# Fitting a minibinder to a Sphingomonas heme-binding protein

How do you hold on to a surface that is partly greasy and partly charged? That is the problem posed by this site on a heme-binding protein from Sphingomonas. One stretch is rich in alanine and proline, while another mixes aromatic rings with charged side chains and exposed backbone. A binder has to cover the nonpolar parts without leaving polar groups buried and unpaired.

Here is the target: MPLPSCAGSRSKPKQGSIRYDRFGRHDVTLTLAEAQAMAAAVQDAATTRALQPLAIVVLDAGSHDLVVLRSERAGFYRVEIARAKATSCLGMGLDGAELADRAKAAPAFYAALAATMSGGMLPMPGGVLLRDATGMVVGAVGVSGDTGANDDLAIRDGLTAVRQTS

And here is our starting minibinder, 86 residues long: SSLPFFLIQFSVLYKAGAFDNIEKLRKYLDEDEIKKVMEMVEIYKKLEKLGYKDAEMSDAEQDAVLAKMSPEDFEKLEKLMEEMLS

The two are predicted to dock like this:
């Protein structure tokens, strides 16, 4: 489906009409090129911060892998964790830091979600929703390998860098 | 899912307090699932005594703790993971 780019402005919605297709999706797409740029920016930020070796996963809005990077020095399971962080963000519509706070407030509910959600539920920092210029979610990035807080900082720095070069 | 991923996920929920009051889980989980959670809590407490701290341990630290488990406890952990993820 041809979709406007994240950098482009969207056409005005129909007057008073529904904004979603029949499946509840927005017609927007995160491109591979954009996902690669995001992953590279996160890795550059991690290097600048001297973080431990990382895995970085960028998902589209459907939770499909667009980019998977793993330092050869990162543990083999770090990709799985990074993906789960990003999937959790997409599934809940929240960044990982917010999920962590909510899990502390309602821990039994989040344990039940972890038991039932395909792809796992991992309510911790290091996952961030990716949004287009209109604020609509187009994907998510997840990072694992250092502390959750440092993983999150690498994502935030990467986002800043991508915005400054676009 | 891998064993390190399973432990990290469990650790995050454990530290959030998800298993402090097991009766709250009955709202969401059946008796068999509760039994498995209780068994996993017991194994997790053994891991804590061996030095397992949380999801922020380095890969090397996590590997070192797992290497201290008895073969019997490690097998039980793997079986619980398979059952809980199935």
């Amino acid at each position: 489906m041809p979709l406007p780019s994240c950098a482009g402005s969207r056409s005005k919605p129909k007057q008073g009409s529904i904004r979603y297709d029949r499946f509840g999706r927005h017609d927007v797409t995160l491109t591979l090129a954009e996902a690669q740029a995001m992953a590279a920016a996160v890795q550059d930020a991690a290097t600048t911060r001297a973080l431990q070796p990382l895995a970085i996963v960028v998902l589209d809005a459907g939770s499909h892998d667009l980019v998977v990077l793993r330092s050869e020095r990162a543990g083999f399971y770090r990709v799985e964790i990074a993906r789960a962080k990003a999937t959790s963000c997409l599934g809940m519509g929240l960044d990982g830091a917010e999920l962590a706070d909510r899990a502390k407030a309602a821990p039994a509910f989040y344990a039940a979600l972890a038991a039932t959600m395909s792809g796992g539920m991992l309510p911790m920092p290091g996952g961030v929703l990716l949004r287009d210029a209109t604020g609509m979610v187009v994907g998510a990035v997840g990072v694992s390998g250092d502390t959750g807080a440092n993983d999150d900082l690498a994502i935030r720095d990467g986002l800043t860098a991508v915005r400054q070069t676009s | 899912s891998s064993l390190p991923f399973f432990l990290i996920q469990f650790s995050v929920l454990y530290k959030a307090g998800a298993f402090d009051n097991i009766e709250k889980l009955r709202k969401y989980l059946d008796e068999d699932e509760i039994k498995k959670v209780m068994e996993m809590v017991e194994i997790y407490k053994k891991l804590e005594k061996l030095g397992y701290k949380d999801a922020e341990m380095s890969d090397a630290e996590q590997d070192a703790v797992l290497a201290k488990m008895s073969p019997e406890d490690f097998e039980k952990l793997e079986k619980l993971m398979e059952e809980m993820l199935s």

The binder's first helix lies across the target's Tyr77, Ile81 and Leu122, its second meets the alanine-rich stretch, and its fourth begins beside the target's Arg78. Every structure here is a model, and every verdict on binding is a prediction computed from that model, not a measurement. Mutations are always in the binder, and each variant is built on, and compared with, the best design so far.

## 1. S2Y/P4M/D59W

S2Y/P4M/D59W scores far below the starting design. In the original, Ser2 hydrogen-bonds to the target's Glu80, and Pro4 rests against its Phe76 and Tyr77. The binder's Asp59, in helix 4, forms a salt bridge with the target's Arg78 and hydrogen bonds with Tyr77 and the Gly75 backbone. Tryptophan brings bulk and no charge to that polar cluster, but the variant cannot be placed reliably, and we cannot single out one mutation.

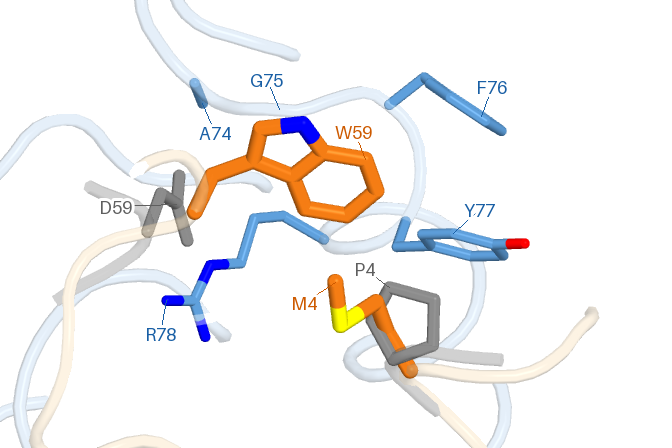
D59W and P4M near the target's Gly75 through Arg78, with old side chains in gray, new ones in orange and target residues in blue. In every panel, a dashed line is a polar contact in that particular model; only those that persist from model to model count as bonds in the text.

## 2. L13A/A18L/Y28F

L13A/A18L/Y28F is predicted to destabilize the complex severely. Leu13, in helix 1, normally covers the target's Tyr110 and Ala111, while Ala18, in a loop, touches its Pro107. From helix 2, Tyr28 lies over the target's Ala108, Phe109 and Ala112. Shrinking one side chain, enlarging another and removing a hydroxyl could spoil this fit in several ways, and no dependable model emerges to tell us which.

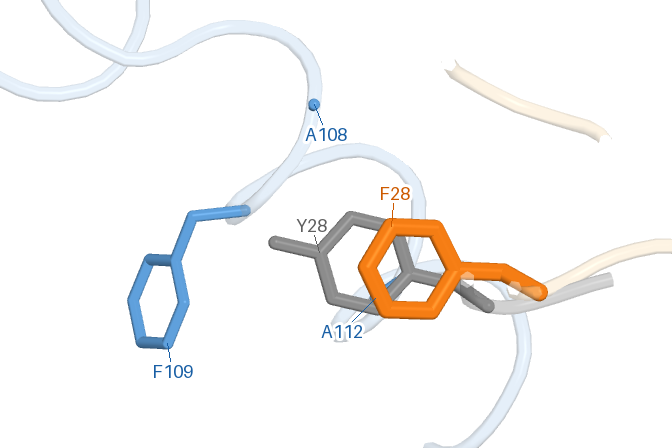
Y28F beside the target's Ala108, Phe109 and Ala112.

## 3. S2R/E56R/M57I

With S2R/E56R/M57I, the design ranks worse. Near the binder's N terminus, Arg2 gives up serine's hydrogen bonds to the target's Glu80 and finds no lasting partner. In the loop before helix 4, Arg56 still touches the target's Thr147 but loses the hydrogen bond to its Gly148 backbone. Ile57 gains a backbone hydrogen bond to the target's Arg78, and helix 1 trades some packing partners. The lost polar contacts may outweigh the gains.

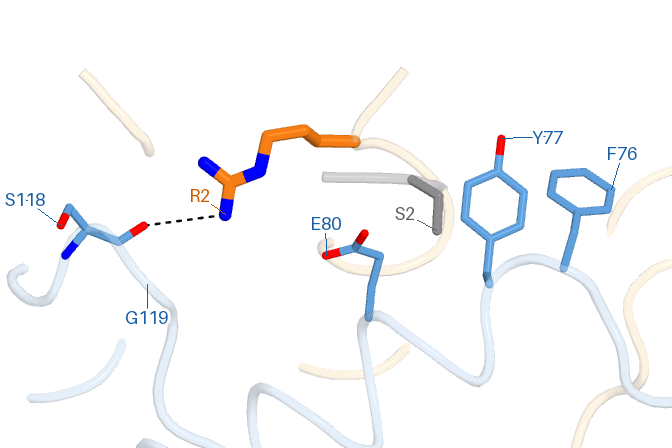
S2R near the target's Phe76, Tyr77 and Glu80.

## 4. I8V/A16M/Y28K

I8V/A16M/Y28K ranks much worse. Ile8 and Ala16 belong to helix 1, where the first fits against the target's Tyr77 and Ile81 and the second meets its Lys104. Valine shortens one side chain, methionine lengthens the other, and Lys28 brings a charge to a nonpolar patch that a ring had covered. Any of these could hurt, and the variant's position on the target is too uncertain to choose among them.

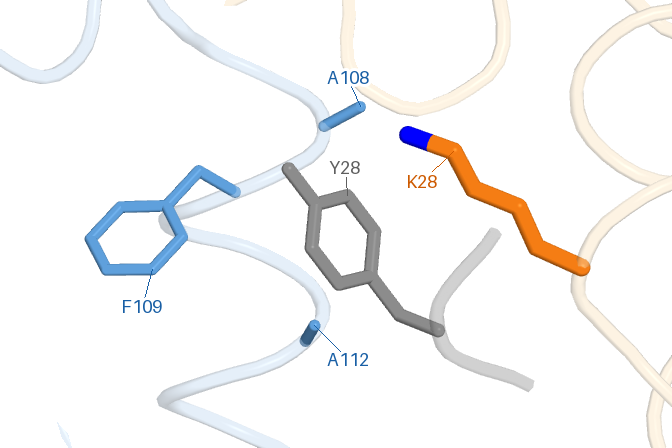
Y28K, laid onto the earlier design's pose, with the target's Ala108, Phe109 and Ala112.

## 5. D59Q

D59Q, on its own, is predicted to destabilize the complex. Glutamine leans against the target's Phe76 and Tyr77, but aspartate's salt bridge to Arg78 and both of its hydrogen bonds are gone. The binder's Ala55 and Glu56 pick up backbone hydrogen bonds to that arginine, while its N-terminal end loses contacts. We can infer that a short, negatively charged side chain suits this spot better than a longer, neutral one.

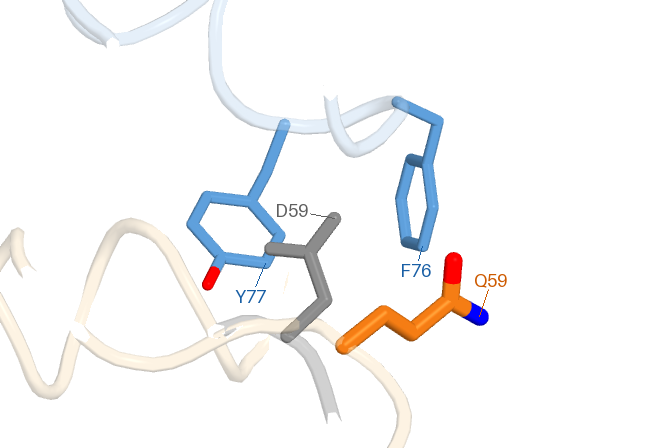
D59Q with the target's Phe76 and Tyr77, the old binder laid onto the new pose.

## 6. K24F

K24F scores far below the starting design. Lys24, in helix 2, only grazes the target's Ala108, and phenylalanine makes fuller contact with it. Elsewhere, the binder's Ser2 and Pro4 come away from the target's Phe76. These small shifts do not explain so large a drop, but notice that adding a hydrophobic contact does not guarantee a better prediction.

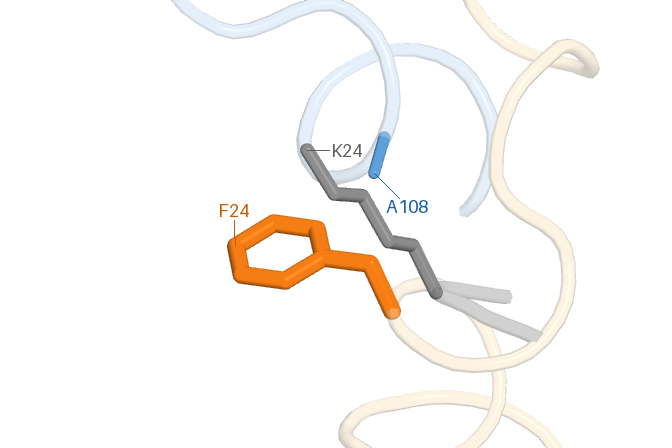
K24F next to the target's Ala108.

## 7. P4Q/F19R/D59H

P4Q/F19R/D59H also ranks far worse. Gln4 replaces the proline beside the target's Phe76 and Tyr77, and Arg19 puts a charge where a loop phenylalanine covered the target's Ala111. His59 removes the negative partner of the target's Arg78. That last loss fits what we saw with D59Q, though with three mutations and no trustworthy pose, its share is unknown.

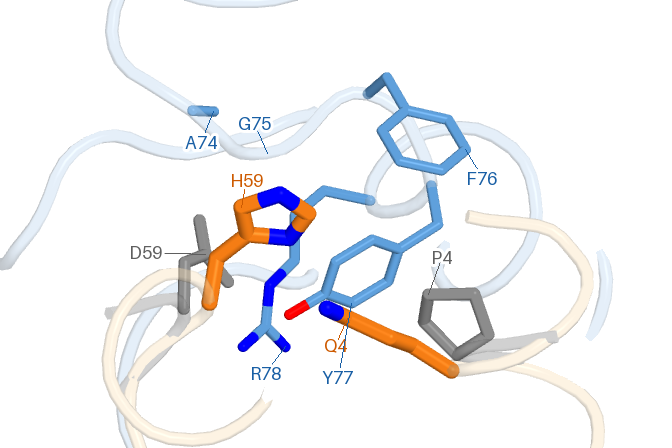
D59H and P4Q, laid onto the earlier design's pose, near the target's Gly75 through Arg78.

## 8. P4N/K24E/E33F

P4N/K24E/E33F is predicted to stabilize the complex and becomes the best design so far. Asn4 keeps contact with the target's Tyr77 and adds a hydrogen bond to it, which proline's side chain cannot do. Glu24, like the lysine, just brushes the target's Ala108. In helix 3, Phe33 reaches the target's Ala115, where glutamate had no consistent contact.

The binder's Leu29 also settles onto the target's Ala112, and Asp59 gains a hydrogen bond to the target's Phe76 backbone, although Ser2 loses its contacts. Wider nonpolar coverage and the new hydrogen bonds plausibly help, but the credit belongs to the set, and all three mutations carry forward.

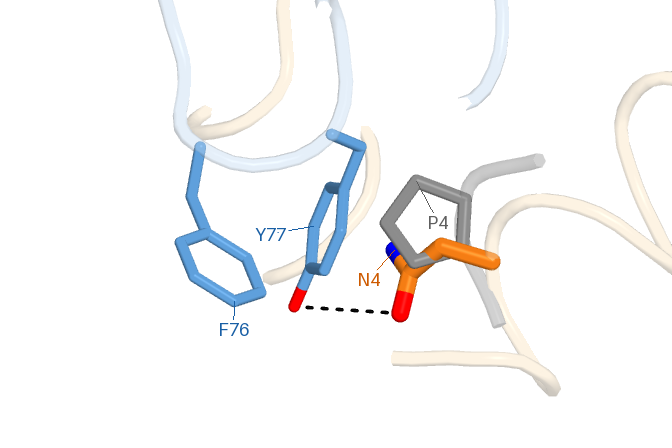
P4N beside the target's Phe76 and Tyr77.

## 9. F5Y/K49A/L85M

F5Y/K49A/L85M scores above the best design so far and takes its place. In helix 1, Tyr5 keeps phenylalanine's contacts with the target's Glu80, Ile81 and Ala84, adds Leu122, and hydrogen-bonds to the Met121 backbone. Positions 49 and 85, in helices 3 and 5, have no regular contact with the target before or after. It is tempting to credit the hydroxyl, but the other two mutations could act through the binder's own fold.

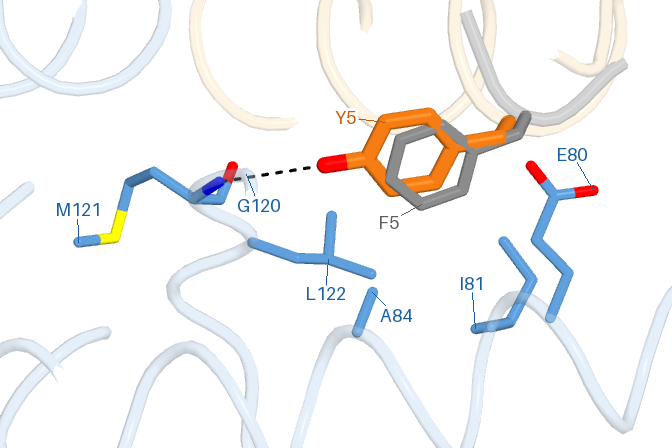
F5Y among the target's Glu80, Ile81, Ala84, Met121 and Leu122.

## 10. S1K/Y5K/E56N

S1K/Y5K/E56N ranks far worse. The terminal Lys1 gains contact with the target's Phe76 and Tyr77, but Lys5 retains only the target's Ile81 from all of tyrosine's partners. Asn56 stays against the target's Thr147 and loses the hydrogen bond to Gly148. A flexible, charged chain is probably a poor substitute for the ring at position 5, though it is not tested alone.

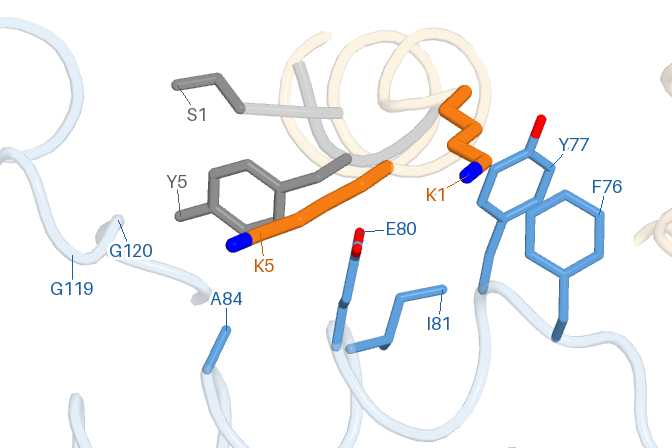
Y5K and S1K near the target's Phe76, Tyr77, Glu80, Ile81 and Ala84.

## 11. E24F/L29E/D59L

For E24F/L29E/D59L, the prediction is a strongly destabilized complex. Phenylalanine returns to position 24, Glu29 puts a charge where a loop leucine covered the target's Ala112, and Leu59 can form no salt bridge with the target's Arg78. No convincing pose is found. Single mutations have already made us wary of two of these changes, so we learn little about position 29.

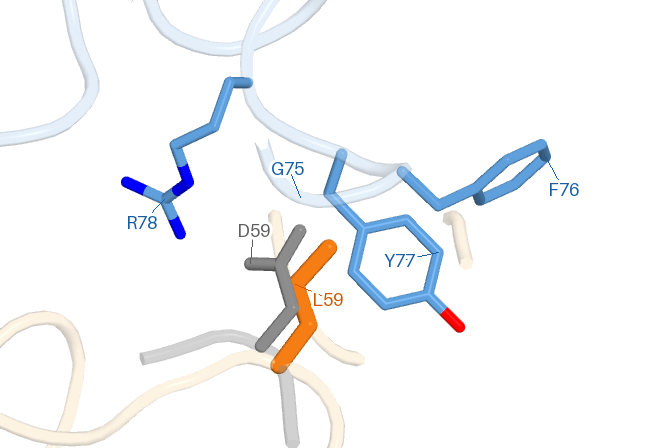
D59L, laid onto the earlier design's pose, with the target's Gly75, Phe76, Tyr77 and Arg78.

## 12. A16F/A18R/F33L

A16F/A18R/F33L scores well below the best design so far. Ala16 now sits lightly against the target's Ala103, Lys104 and Pro107, and Ala18 rests on that same proline. Large replacements may crowd this corner, while Leu33 may cover the target's Ala115 less well than a ring does. Both ideas remain guesses, because the modeled arrangement is unreliable.

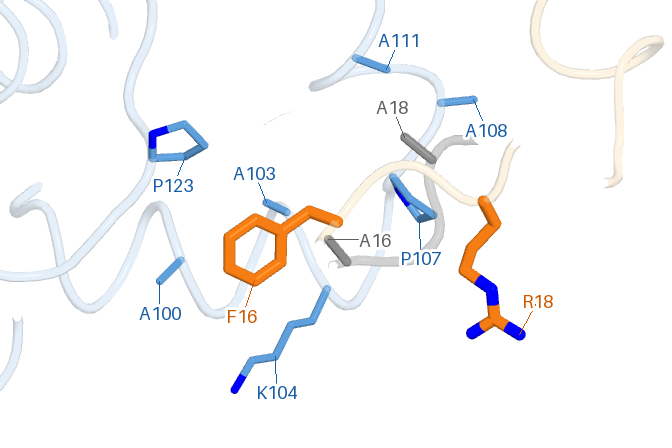
A16F and A18R near the target's Ala103, Lys104 and Pro107.

## 13. F19Y

F19Y ranks better, and we carry it forward. Both rings lie against the target's Ala111, and no new hydrogen bond to the target appears. This time the gain belongs to one mutation, yet the contacts do not explain it. Perhaps the hydroxyl suits a partly exposed loop position while the ring preserves the packing.

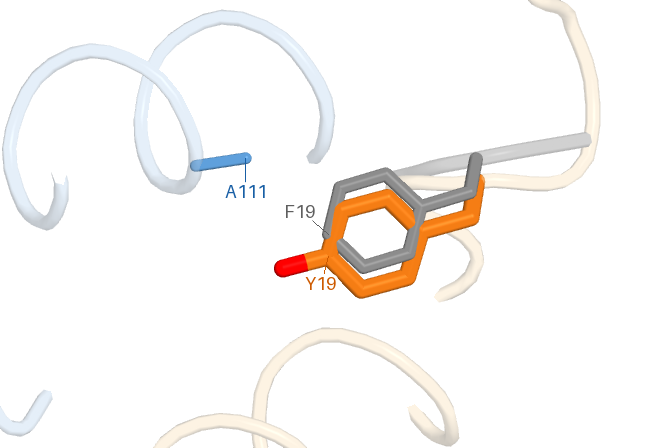
F19Y against the target's Ala111.

## 14. Y5F

Y5F scores about level with the best design so far, so tyrosine stays. Either ring contacts the target's Glu80, Ile81 and Ala84, and with phenylalanine the binder's Ser2 also touches the target's Tyr77. In the current design, Tyr5 no longer shows its hydrogen bond to the target's Met121. The ring therefore seems to matter more than the hydroxyl, which cautions us against the tempting reading of variant 9.

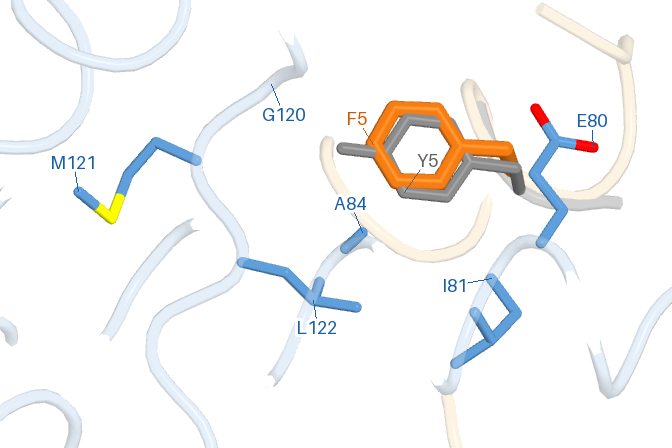
Y5F with the target's Glu80, Ile81, Ala84 and Met121.

## 15. V12A/L13I/Q62K

V12A/L13I/Q62K is predicted to destabilize the complex sharply. In helix 1, Val12 covers the target's Pro123 and Met124, and Leu13 covers its Tyr110 and Ala111. Gln62, in helix 4, by now only skims the target's Tyr77. Trimming one hydrophobic side chain and moving its neighbor's branch point could loosen the packing, but without a credible pose we cannot clear Lys62 either.

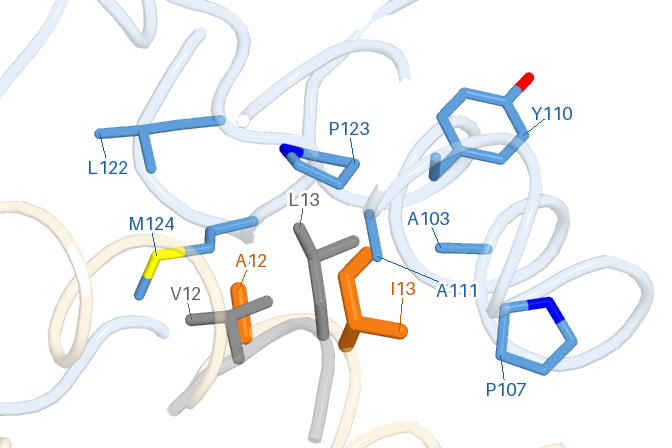
L13I and V12A near the target's Tyr110, Ala111, Pro123 and Met124.

## 16. L25Y

L25Y ranks far worse. Leu25, in helix 2, sits against the target's Ala108, and with tyrosine there the binder has no well-defined placement. Since nothing else changes, the loss belongs to this mutation. A longer, rigid ring may simply not fit the space that leucine fills.

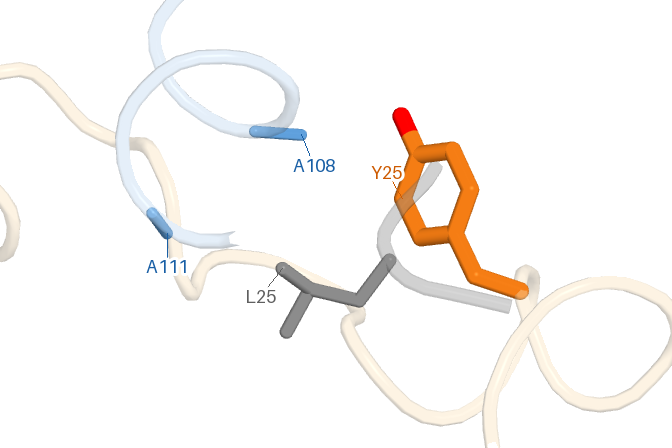
L25Y, laid onto the earlier design's pose, beside the target's Ala108 and Ala111.

## What this target asks of a binder

The best design overall is variant 13, which carries P4N/F5Y/F19Y/K24E/E33F/K49A/L85M. It scores far above the starting design, and its interface is modeled with confidence.

Its sequence is: SSLNYFLIQFSVLYKAGAYDNIEELRKYLDEDFIKKVMEMVEIYKKLEALGYKDAEMSDAEQDAVLAKMSPEDFEKLEKLMEEMMS

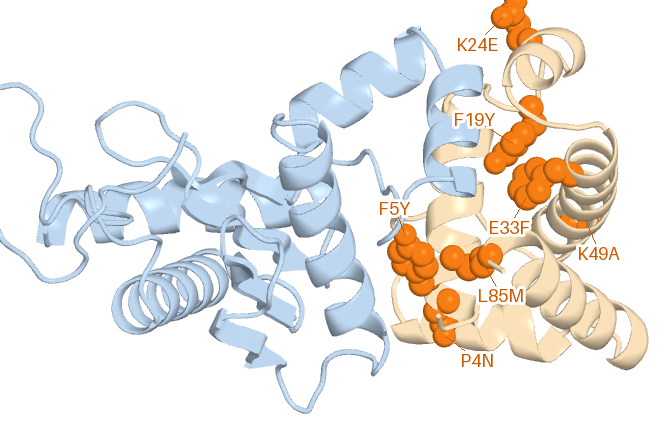
The final complex, with the target in pale blue, the binder in pale orange and side chains that differ from the start as orange spheres.

So what do the predictions favor? At the polar end, they favor the binder's Asp59, paired with the target's Arg78 and hydrogen-bonded to Tyr77 and the Gly75 backbone. Every variant that replaces it ranks worse. The best design also has the binder's Ser2 bonded to the target's Glu80, Glu56 to the Gly148 backbone, and Asn4 against Tyr77.

Along helix 1, the predictions favor an aromatic ring at position 5, either phenylalanine or tyrosine, over the target's Ile81 and Ala84. The binder's Ile8, Val12 and Leu13 continue that nonpolar face, while Gln9 hydrogen-bonds to the target's Met121 backbone. Over the target's alanine-rich stretch, they favor Tyr19 and Leu25, accompanied by Tyr28, Leu29 and Phe33. The evidence is firmest for positions 19, 25 and 59, where single mutations change the ranking.

Avoid phenylalanine at 24, tyrosine at 25 and losing the charge at 59. More tentatively, since these changes come only in groups, avoid enlarging Ala16 and Ala18, trimming the hydrophobic face of helix 1, or putting charges where the binder covers the target's alanines.